The antibody in this note covered a mostly helical face of its target, a transposase IS200-like domain-containing protein from Bacteroidota. At the centre of that face lay a greasy patch of phenylalanines, bordered on one side by acidic residues and on the other by lysines, with histidine, asparagine and glutamine between them. Structures and outcomes alike were computed, and no affinity was measured.

Target sequence: MFITCNSLQNGRNFTATIHQWKQCLTDNRCKDIIIECLQSMVHNKQLELNAFAIMNNHVHIIWQPLGVYPPAQIHSFFTNFTGKQIKNILALHQPTLLEELRFKNLNRVYQIWK

Starting antibody, heavy and light variable domains: VH: QVQLKESGPGLVAPSQSLSITCTVSGFSLSLISVNWVRQPPGKGLEWLGMIRRSGYTGYNSALKSRLSISKDNSKSQVFLKMNSLHTDDTARYYCARSRLFSLDYWGQGTTLTVSS VL: DIQMTQSPASLSASVGETVTITCRASGNINDNLAWYQQKQGKSPQLLVYYASYLADGVPSRFSGSGSGTQYSLKINSLQPEDFGSYYCQHGDYELGTFGGGTKLEIK

A model of the two together, with the target as the first chain:
Amino acid sequence: MFITCNSLQNGRNFTATIHQWKQCLTDNRCKDIIIECLQSMVHNKQLELNAFAIMNNHVHIIWQPLGVYPPAQIHSFFTNFTGKQIKNILALHQPTLLEELRFKNLNRVYQIWK
Amino acid sequence: QVQLKESGPGLVAPSQSLSITCTVSGFSLSLISVNWVRQPPGKGLEWLGMIRRSGYTGYNSALKSRLSISKDNSKSQVFLKMNSLHTDDTARYYCARSRLFSLDYWGQGTTLTVSS
Amino acid sequence: DIQMTQSPASLSASVGETVTITCRASGNINDNLAWYQQKQGKSPQLLVYYASYLADGVPSRFSGSGSGTQYSLKINSLQPEDFGSYYCQHGDYELGTFGGGTKLEIK
Repeated sequence: MFITCNSLQNGRNFTATIHQWKQCLTDNRCKDIIIECLQSMVHNKQLELNAFAIMNNHVHIIWQPLGVYPPAQIHSFFTNFTGKQIKNILALHQPTLLEELRFKNLNRVYQIWK
Repeated sequence: QVQLKESGPGLVAPSQSLSITCTVSGFSLSLISVNWVRQPPGKGLEWLGMIRRSGYTGYNSALKSRLSISKDNSKSQVFLKMNSLHTDDTARYYCARSRLFSLDYWGQGTTLTVSS
Repeated sequence: DIQMTQSPASLSASVGETVTITCRASGNINDNLAWYQQKQGKSPQLLVYYASYLADGVPSRFSGSGSGTQYSLKINSLQPEDFGSYYCQHGDYELGTFGGGTKLEIK
């Protein structure tokens, strides 16, 4: 799914991939989390959103972080927020898939995004 | 300008059903989620449930069997239905808009009294 | 379900003091926590979202912090308009749980 929201001219490419390329985003609730996160970040003036595509195992986003917020903070906010919410959905509805994303060296710690 | 307004019956007898309507303006229900929260007199806030942009609903597990939330995007309305009322359901009922799972705009609330 | 334990249940403070209210979750909520202020007879208003981000128009004397299971709201240099009730709330895609509230009274 590819959506163009604004001009692509000033955007920065951002790609986030699910750990081990697992198909964690097939559940539309997970895609919904990503969309709602992006909409809210635009509303809160953390970024301008130019375009995005959500695949089942990764996302492509063209965005422009706004000057009040460093790009690294924008990256961290998105990956931390969406990762935690996606983990919660998987724990309830696809726990076997979530188990495949466990950190080998840590008990009960799961990595959603690469 | 974001606004939410609750409209309900005010007074309902025990064992009956409650229907409250939240009418919203300044945003689209096809894009943004709405939550229901109640507050008994002199008590704290209790989350009841929500309906997301997609139509997915979630409910307070203690009340789940009695609650139903629905919406009509074209009318900008969200509906709360609660069955099998008892006096402990007396409260002020709020609808609130959700952003990043936080409630950034609230209605004024409407009071429900459950009494014989 | 996640349970939120908020403390203290009430507190009194003078104008100009700094106060801290805490909220403890029964499990890791990963910064998915908001703080609300409710003045007597009014609807709640969002103060902080995602643990530490101030909502629009909220004075900088308010700050949120914490991680994991323990979170705090701090009010520096308390003003007369800050008295009222405060609530924490954990929200995720399927749930939204409030803490029990803190009544802040000015001495």

Residues were numbered sequentially along each chain. In the starting model, heavy Arg52 and Arg53 formed salt bridges with target Glu36 and Asp32. Heavy Leu100 and Phe101 and light Tyr50 covered target Phe81, while light Tyr93 lay among target Arg29, Asp32, Ile33 and Ile89. Each round below altered the template, meaning the best design so far.

Entry: heavy arginine 99 to tyrosine, binder against the target, a predicted improvement on the starting design. This CDR-H3 residue had packed on target Ser40 and His43 and hydrogen-bonded to His43. Tyr99 kept Ser40 but turned to Asn44, with hydrogen bonds to Asn44 and Gln46. A plausible reason is that tyrosine, both aromatic and polar, suited this uncharged, polar stretch. The substitution was carried forward.

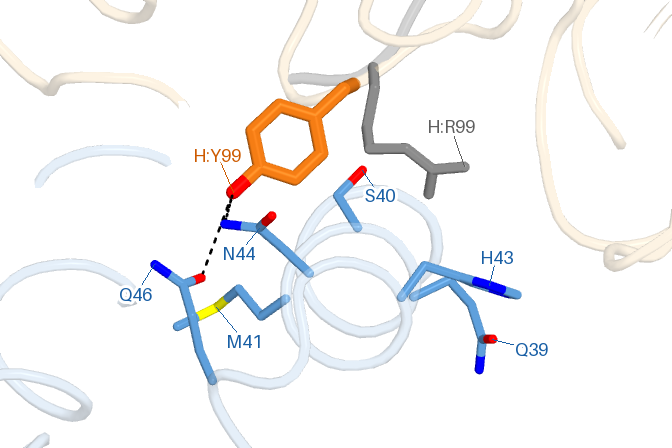
Heavy arginine 99 (gray) to tyrosine (orange), with target residues including Ser40, His43, Asn44 and Gln46 in blue. The close-ups each come from a single predicted structure, whose polar contacts are dashed; some don't hold up in repeat predictions, and the text doesn't count them.

Upon heavy isoleucine 32 to lysine together with heavy arginine 52 to tyrosine, the complex was predicted to form far less readily. In the template, Ile32 of CDR-H1 packed on target Gln39 and His43, and Arg52 of CDR-H2 held Glu36 in a salt bridge. The model could not place the new pair reliably, so no replacement contacts could be read. The tyrosine could not have kept the salt bridge, but the two effects were not separated. The template stood.

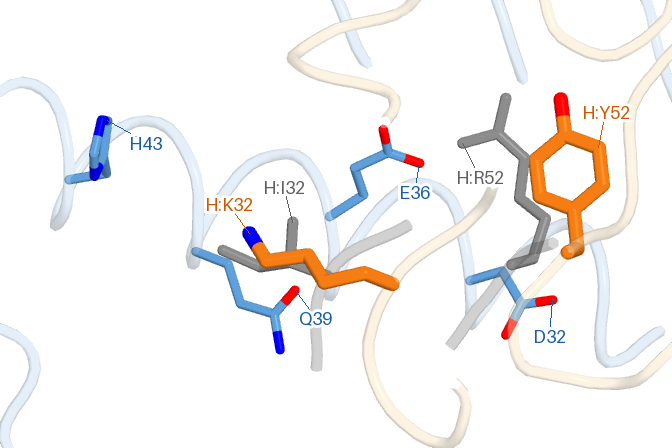
Heavy isoleucine 32 to lysine and heavy arginine 52 to tyrosine, near target Asp32, Glu36, Gln39 and His43.

Computationally, the binder carrying light tyrosine 93 to lysine bound far less favorably than the template, which was retained. Tyr93, in CDR-L3, had packed on target Arg29, Asp32 and Ile89 and hydrogen-bonded to Asp32. The lysine variant had no dependable pose. Lysine lacks the aromatic ring and would have brought positive charge towards Arg29, which may account for the loss.

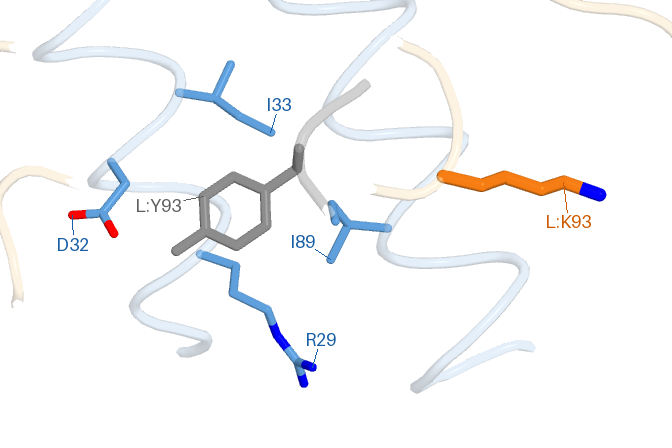
Light tyrosine 93 to lysine, the variant laid onto the earlier design's pose, with target Arg29, Asp32, Ile33 and Ile89.

Looking at heavy serine 33 to alanine, the predicted verdict was neutral, and the template was kept. The CDR-H1 serine had hydrogen-bonded to target Glu36; alanine, without a hydroxyl, left only a marginal contact there. Arg52 already paired with Glu36 in the template, which may be why the serine's hydrogen bond counted for little.

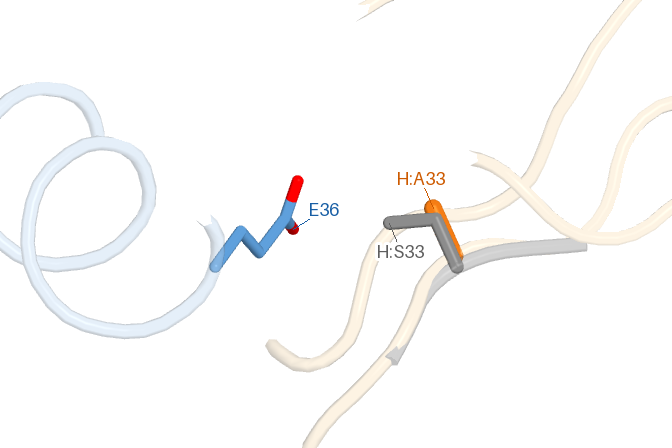
Heavy serine 33 to alanine, beside target Glu36.

Entry: light arginine in place of tyrosine 93, binder against the target, a large predicted regression from the template. The tyrosine's packing on target Arg29, Asp32 and Ile89, and its hydrogen bond to Asp32, were again the contacts at stake, and again the variant could not be placed with confidence. Arginine could in principle pair with Asp32, but it would also bring like charge near Arg29, a likely cost. It was not carried forward.

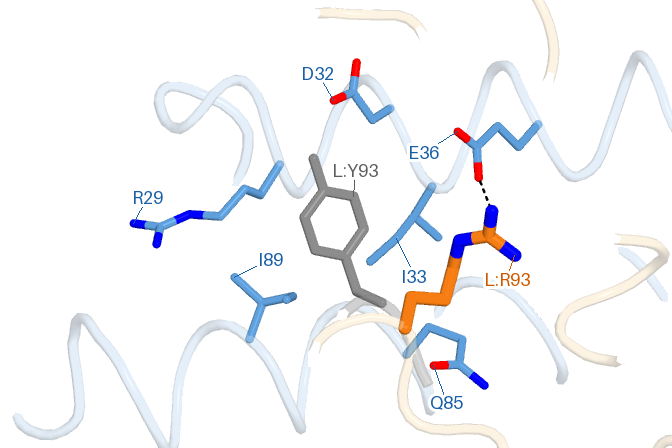
Light tyrosine 93 to arginine, with target residues including Arg29, Asp32, Ile33 and Ile89.

Upon heavy arginine 53 to glutamate together with light tyrosine 50 to valine, the complex was predicted to form less readily, so the template was unchanged. Arg53, in CDR-H2, had packed on target Asp32 and Ile35 and formed a salt bridge with Asp32; glutamate set a like charge close to that aspartate. In CDR-L2, Val50 still packed on Phe77 and Phe81, as Tyr50 had. The charge clash is the more visible fault, though the pair was never split.

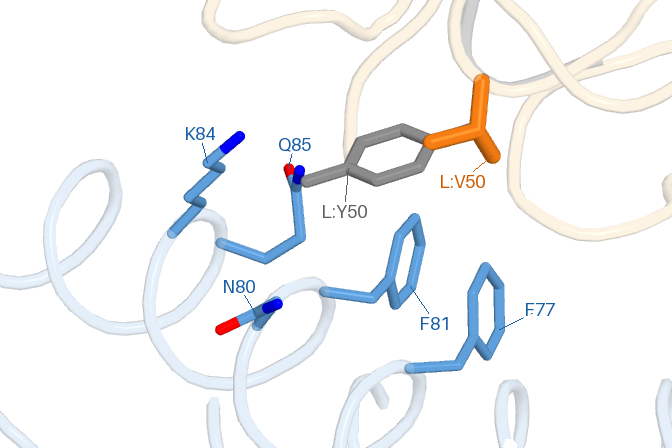
The light tyrosine 50 to valine half of the pair, with target residues including Phe77, Phe81 and Lys84.

Computationally, the binder carrying light aspartate 31 to serine bound comparably to the template, which was retained. The CDR-L1 aspartate had formed a salt bridge with target Lys84, and serine, smaller and uncharged, hardly reached it. Heavy Arg97 also lost its packing on His43. The salt bridge therefore seemed to add little to the prediction, perhaps because it lay at the rim.

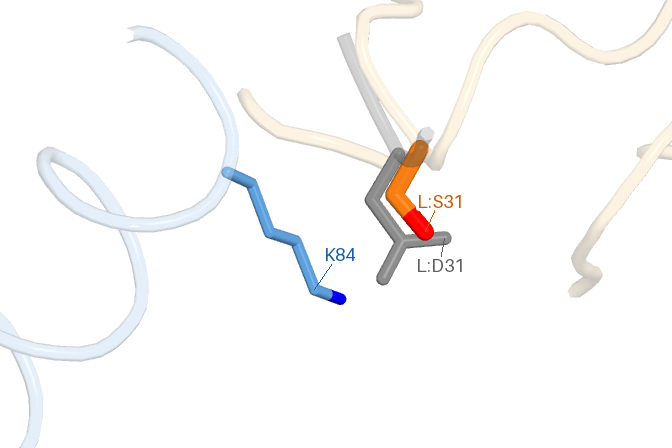
Light aspartate 31 to serine, beside target Lys84.

Looking at heavy arginine 97 to serine with light tyrosine 50 to leucine, the predicted verdict was unfavorable, and neither was adopted. Arg97, in CDR-H3, had packed on and hydrogen-bonded to target His43; Ser97 made no lasting contact. Leu50 still covered Phe77 and Phe81. Heavy Ile32 also lost its packing on Gln39 and His43. The short serine probably gave up the His43 contact, but the leucine's share is unknown.

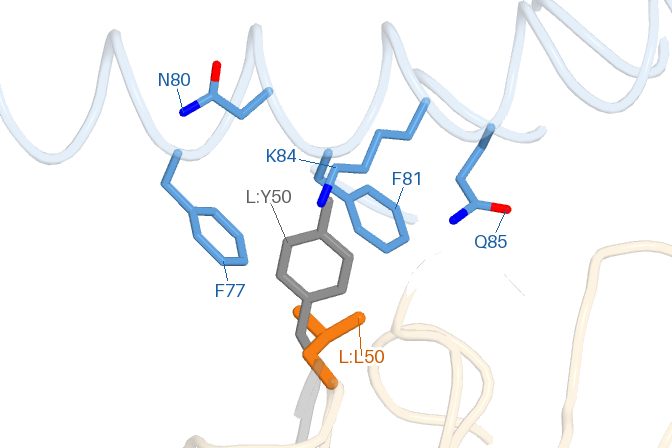
The light tyrosine 50 to leucine half of the pair, with target residues including Phe77, Phe81 and Lys84.

Entry: heavy arginine 53 to phenylalanine and light tyrosine 49 to serine, binder against the target, a predicted regression from the template. Phe53 packed on target Asp32 and Ile35 as the arginine had, but could not form the salt bridge with Asp32. Ser49, at a framework position, lost the tyrosine's hydrogen bond to Gln46. Either loss could have contributed, and the round did not distinguish them. The template stayed in place.

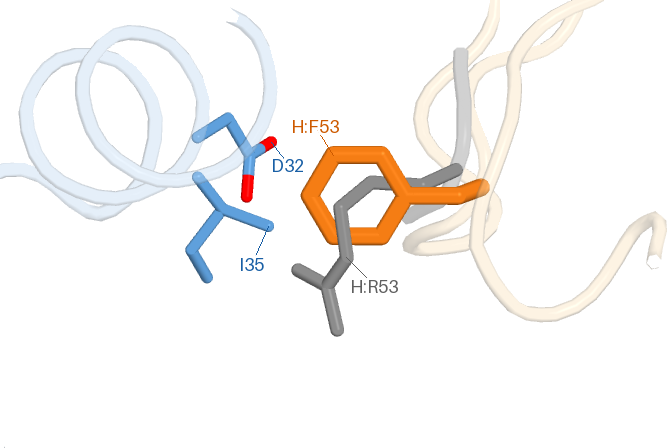
The heavy arginine 53 to phenylalanine half of the pair, with target Asp32 and Ile35.

Upon heavy phenylalanine 101 to leucine, the complex was predicted to form more readily, and the variant became the template. The CDR-H3 phenylalanine had packed on target Phe81 and Gln85, and leucine packed on the same two residues. The contacts therefore do not explain the gain; they show only that a smaller greasy side chain was enough here.

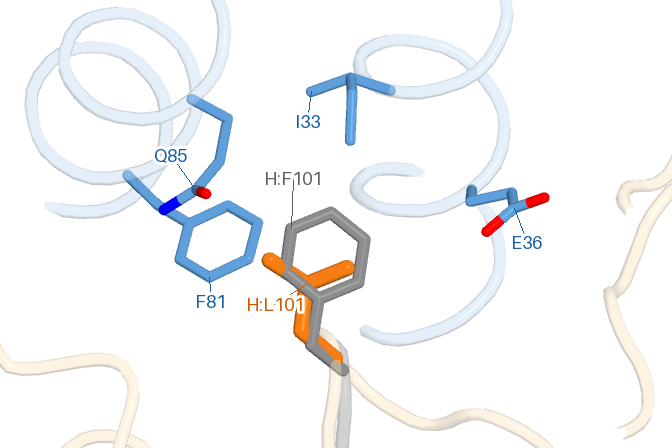
Heavy phenylalanine 101 to leucine, with target residues including Phe81 and Gln85.

Computationally, the binder carrying light tyrosine 93 to lysine, now tried in the newer template, bound far less favorably than that template. This time a pose was obtained. Lys93 packed only on target Asn88, giving up Arg29, Asp32, Ile33, Ile89 and the hydrogen bond to Asp32. Light Asp92 gained a hydrogen bond to Asn88, but the backbone hydrogen bond from heavy Leu100 to Ser40 disappeared. Losing the tyrosine's broad aromatic contact was the likely cause. The template did not change.

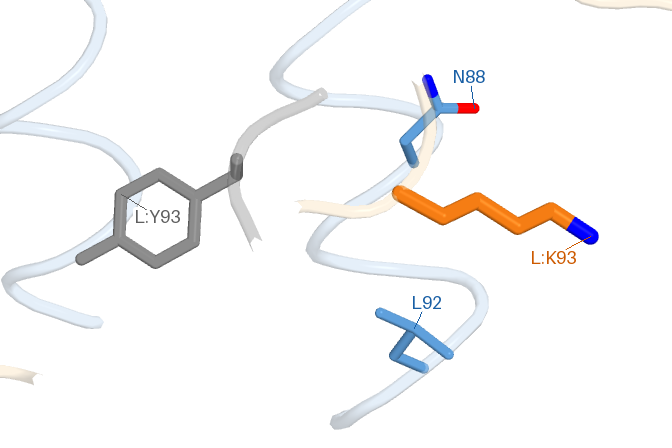
Light tyrosine 93 to lysine, the old binder laid onto the new pose, with target Asn88 and Leu92.

Looking at heavy arginine 52 to lysine, the predicted verdict was unfavorable, and the arginine was kept. Lys52 preserved the salt bridge with target Glu36, and light Glu94 even gained one with Arg29. The listed contacts thus give no reason for the decline. Lysine carries the same charge but not arginine's broad, flat head group, so charge alone may not have been sufficient.

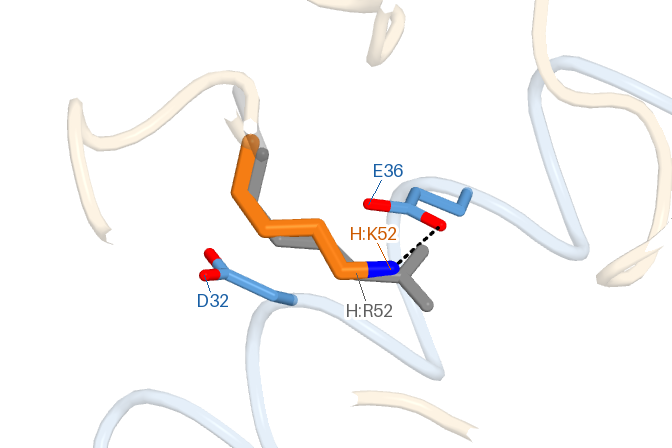
Heavy arginine 52 to lysine, with target Asp32 and Glu36.

Entry: heavy arginine 52 to tyrosine and light glutamate 94 to tyrosine, binder against the target, a predicted regression from the template. Tyr52 packed on target Asp32 and no longer paired with Glu36. In CDR-L3, Tyr94 kept the glutamate's hydrogen bond to His93 and added contacts with Arg29 and Leu92. Elsewhere, light Asn30 and Asn32 lost hydrogen bonds to Asn88 and Gln85. The missing salt bridge may have outweighed the new contacts, though the substitutions were not tested apart. Neither was carried forward.

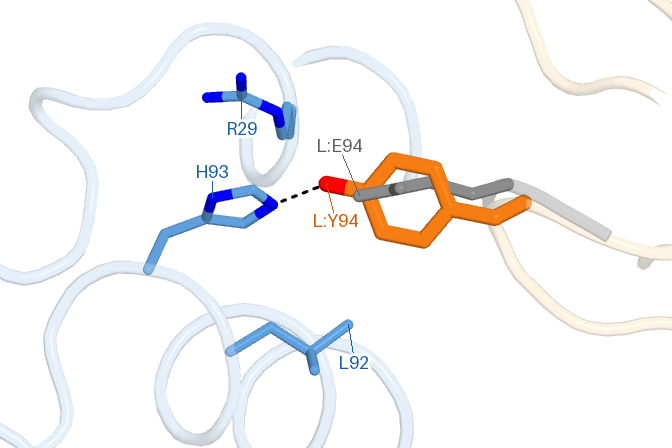
The light glutamate 94 to tyrosine half of the pair, with target Arg29, Leu92 and His93.

Upon heavy leucine 31 to isoleucine, the complex was predicted to form less readily, and the template remained. Both side chains packed on target Gln39 from CDR-H1. The differences lay nearby: Ile32 lost its packing on Gln39, and Arg97 lost its contacts with His43. Isoleucine is as greasy as leucine but branched differently, which may have disturbed these neighbours.

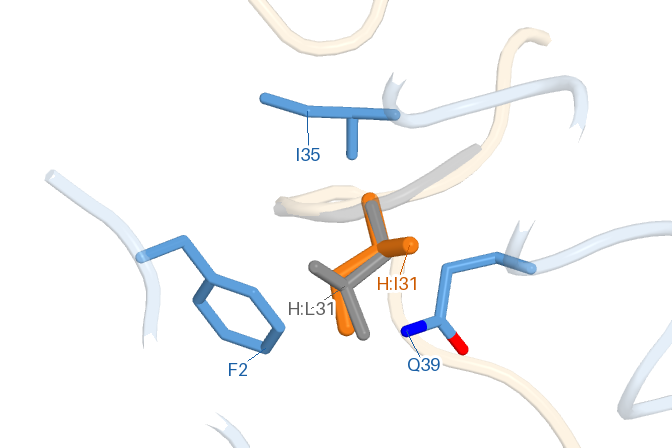
Heavy leucine 31 to isoleucine, with target Phe2, Ile35 and Gln39.

Computationally, the binder carrying heavy serine 98 to glycine and light asparagine 30 to aspartate bound favorably compared with the template, and replaced it. Ser98, in CDR-H3, had scarcely met target Ser40, and Gly98 made no steady contact. In CDR-L1, Asn30 had hydrogen-bonded to Asn88; Asp30 instead packed on Lys84 and formed a salt bridge with Lys87. Negative charge suits this lysine-bearing edge, so the aspartate is the likelier contributor, but the glycine was not tested alone.

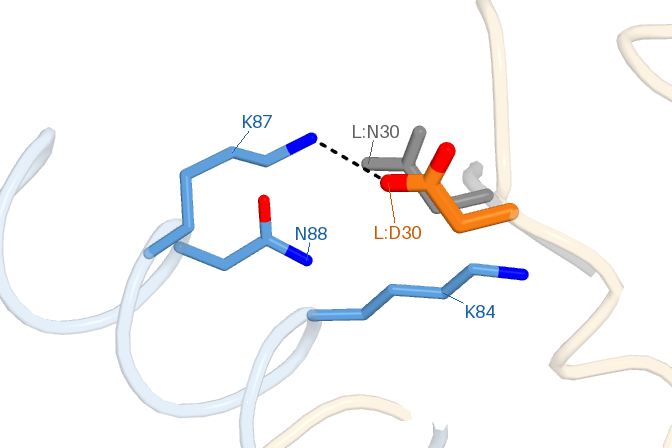
The light asparagine 30 to aspartate half of the pair, with target Lys84, Lys87 and Asn88.

Looking at heavy leucine 100 to phenylalanine with heavy tyrosine 105 to leucine, the predicted verdict was favorable, and both were adopted. Leu100 had packed on target Cys37, Ser40, Phe77 and Phe81. Phe100 kept all four, along with the backbone hydrogen bond to Ser40, and added Met41 and Asn44. Residue 105, at the end of CDR-H3, made no steady contact before or after. The larger aromatic ring probably filled the greasy patch better, though the pair was not separated.

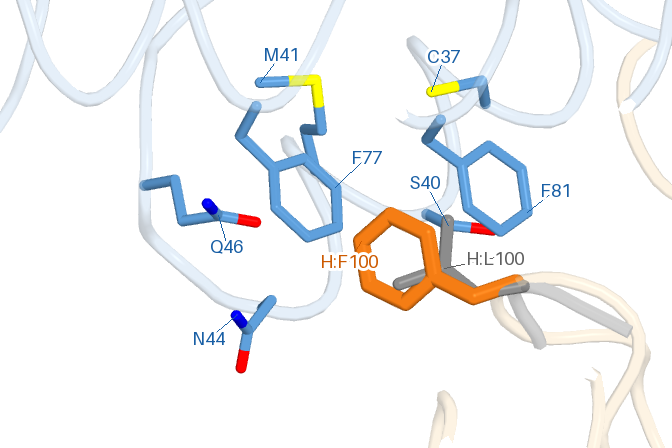
The heavy leucine 100 to phenylalanine half of the pair, with target residues including Cys37, Ser40, Met41, Phe77 and Phe81.

This last template was the best design overall, predicted to be far better than the starting antibody. It differed at heavy Gly98, Tyr99, Phe100, Leu101 and Leu105, and at light Asp30.

Final antibody, heavy and light variable domains: VH: QVQLKESGPGLVAPSQSLSITCTVSGFSLSLISVNWVRQPPGKGLEWLGMIRRSGYTGYNSALKSRLSISKDNSKSQVFLKMNSLHTDDTARYYCARGYFLSLDLWGQGTTLTVSS VL: DIQMTQSPASLSASVGETVTITCRASGNIDDNLAWYQQKQGKSPQLLVYYASYLADGVPSRFSGSGSGTQYSLKINSLQPEDFGSYYCQHGDYELGTFGGGTKLEIK

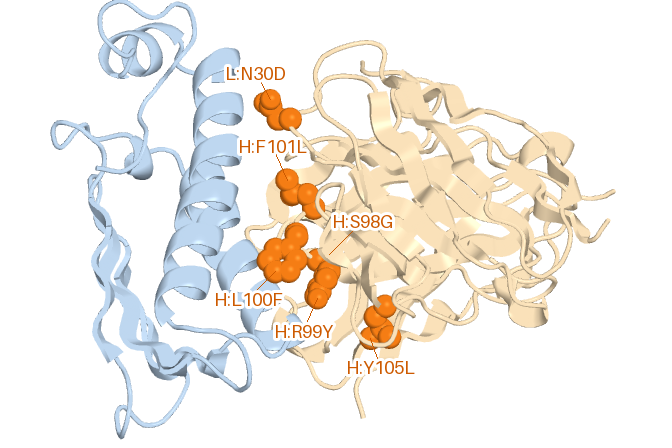
The whole final complex, target in pale blue and binder in pale orange, with the side chains that differ from the start as orange spheres.

Taken together, the predictions favored a binder with a greasy centre and charges matched at its edges. At the centre, heavy position 100 appeared to want a large aromatic side chain against Phe77 and Phe81, and position 101 a leucine against Phe81 and Gln85. Beside them, tyrosine at heavy 99 suited Ser40 and Asn44. Light 93 was the most sensitive position tested: tyrosine was favored, and both lysine and arginine were strongly disfavored near Arg29. Towards Asp32 and Glu36, the predictions favored arginine at heavy 53 and 52. At 52, even lysine was worse; at 53, glutamate and phenylalanine failed only alongside other substitutions. Towards Lys87, aspartate at light 30 looked useful, with the doubt that it arrived with glycine 98. Leucine was preferred to isoleucine at heavy 31. Heavy 33 and light 31 tolerated loss of their polar contacts, so they seem freer to vary. Light 50 remains unresolved, since valine and leucine were tried there only in pairs. What the predictions advise against is positive charge at light 93, negative charge facing Asp32, and giving up the arginine that meets Glu36.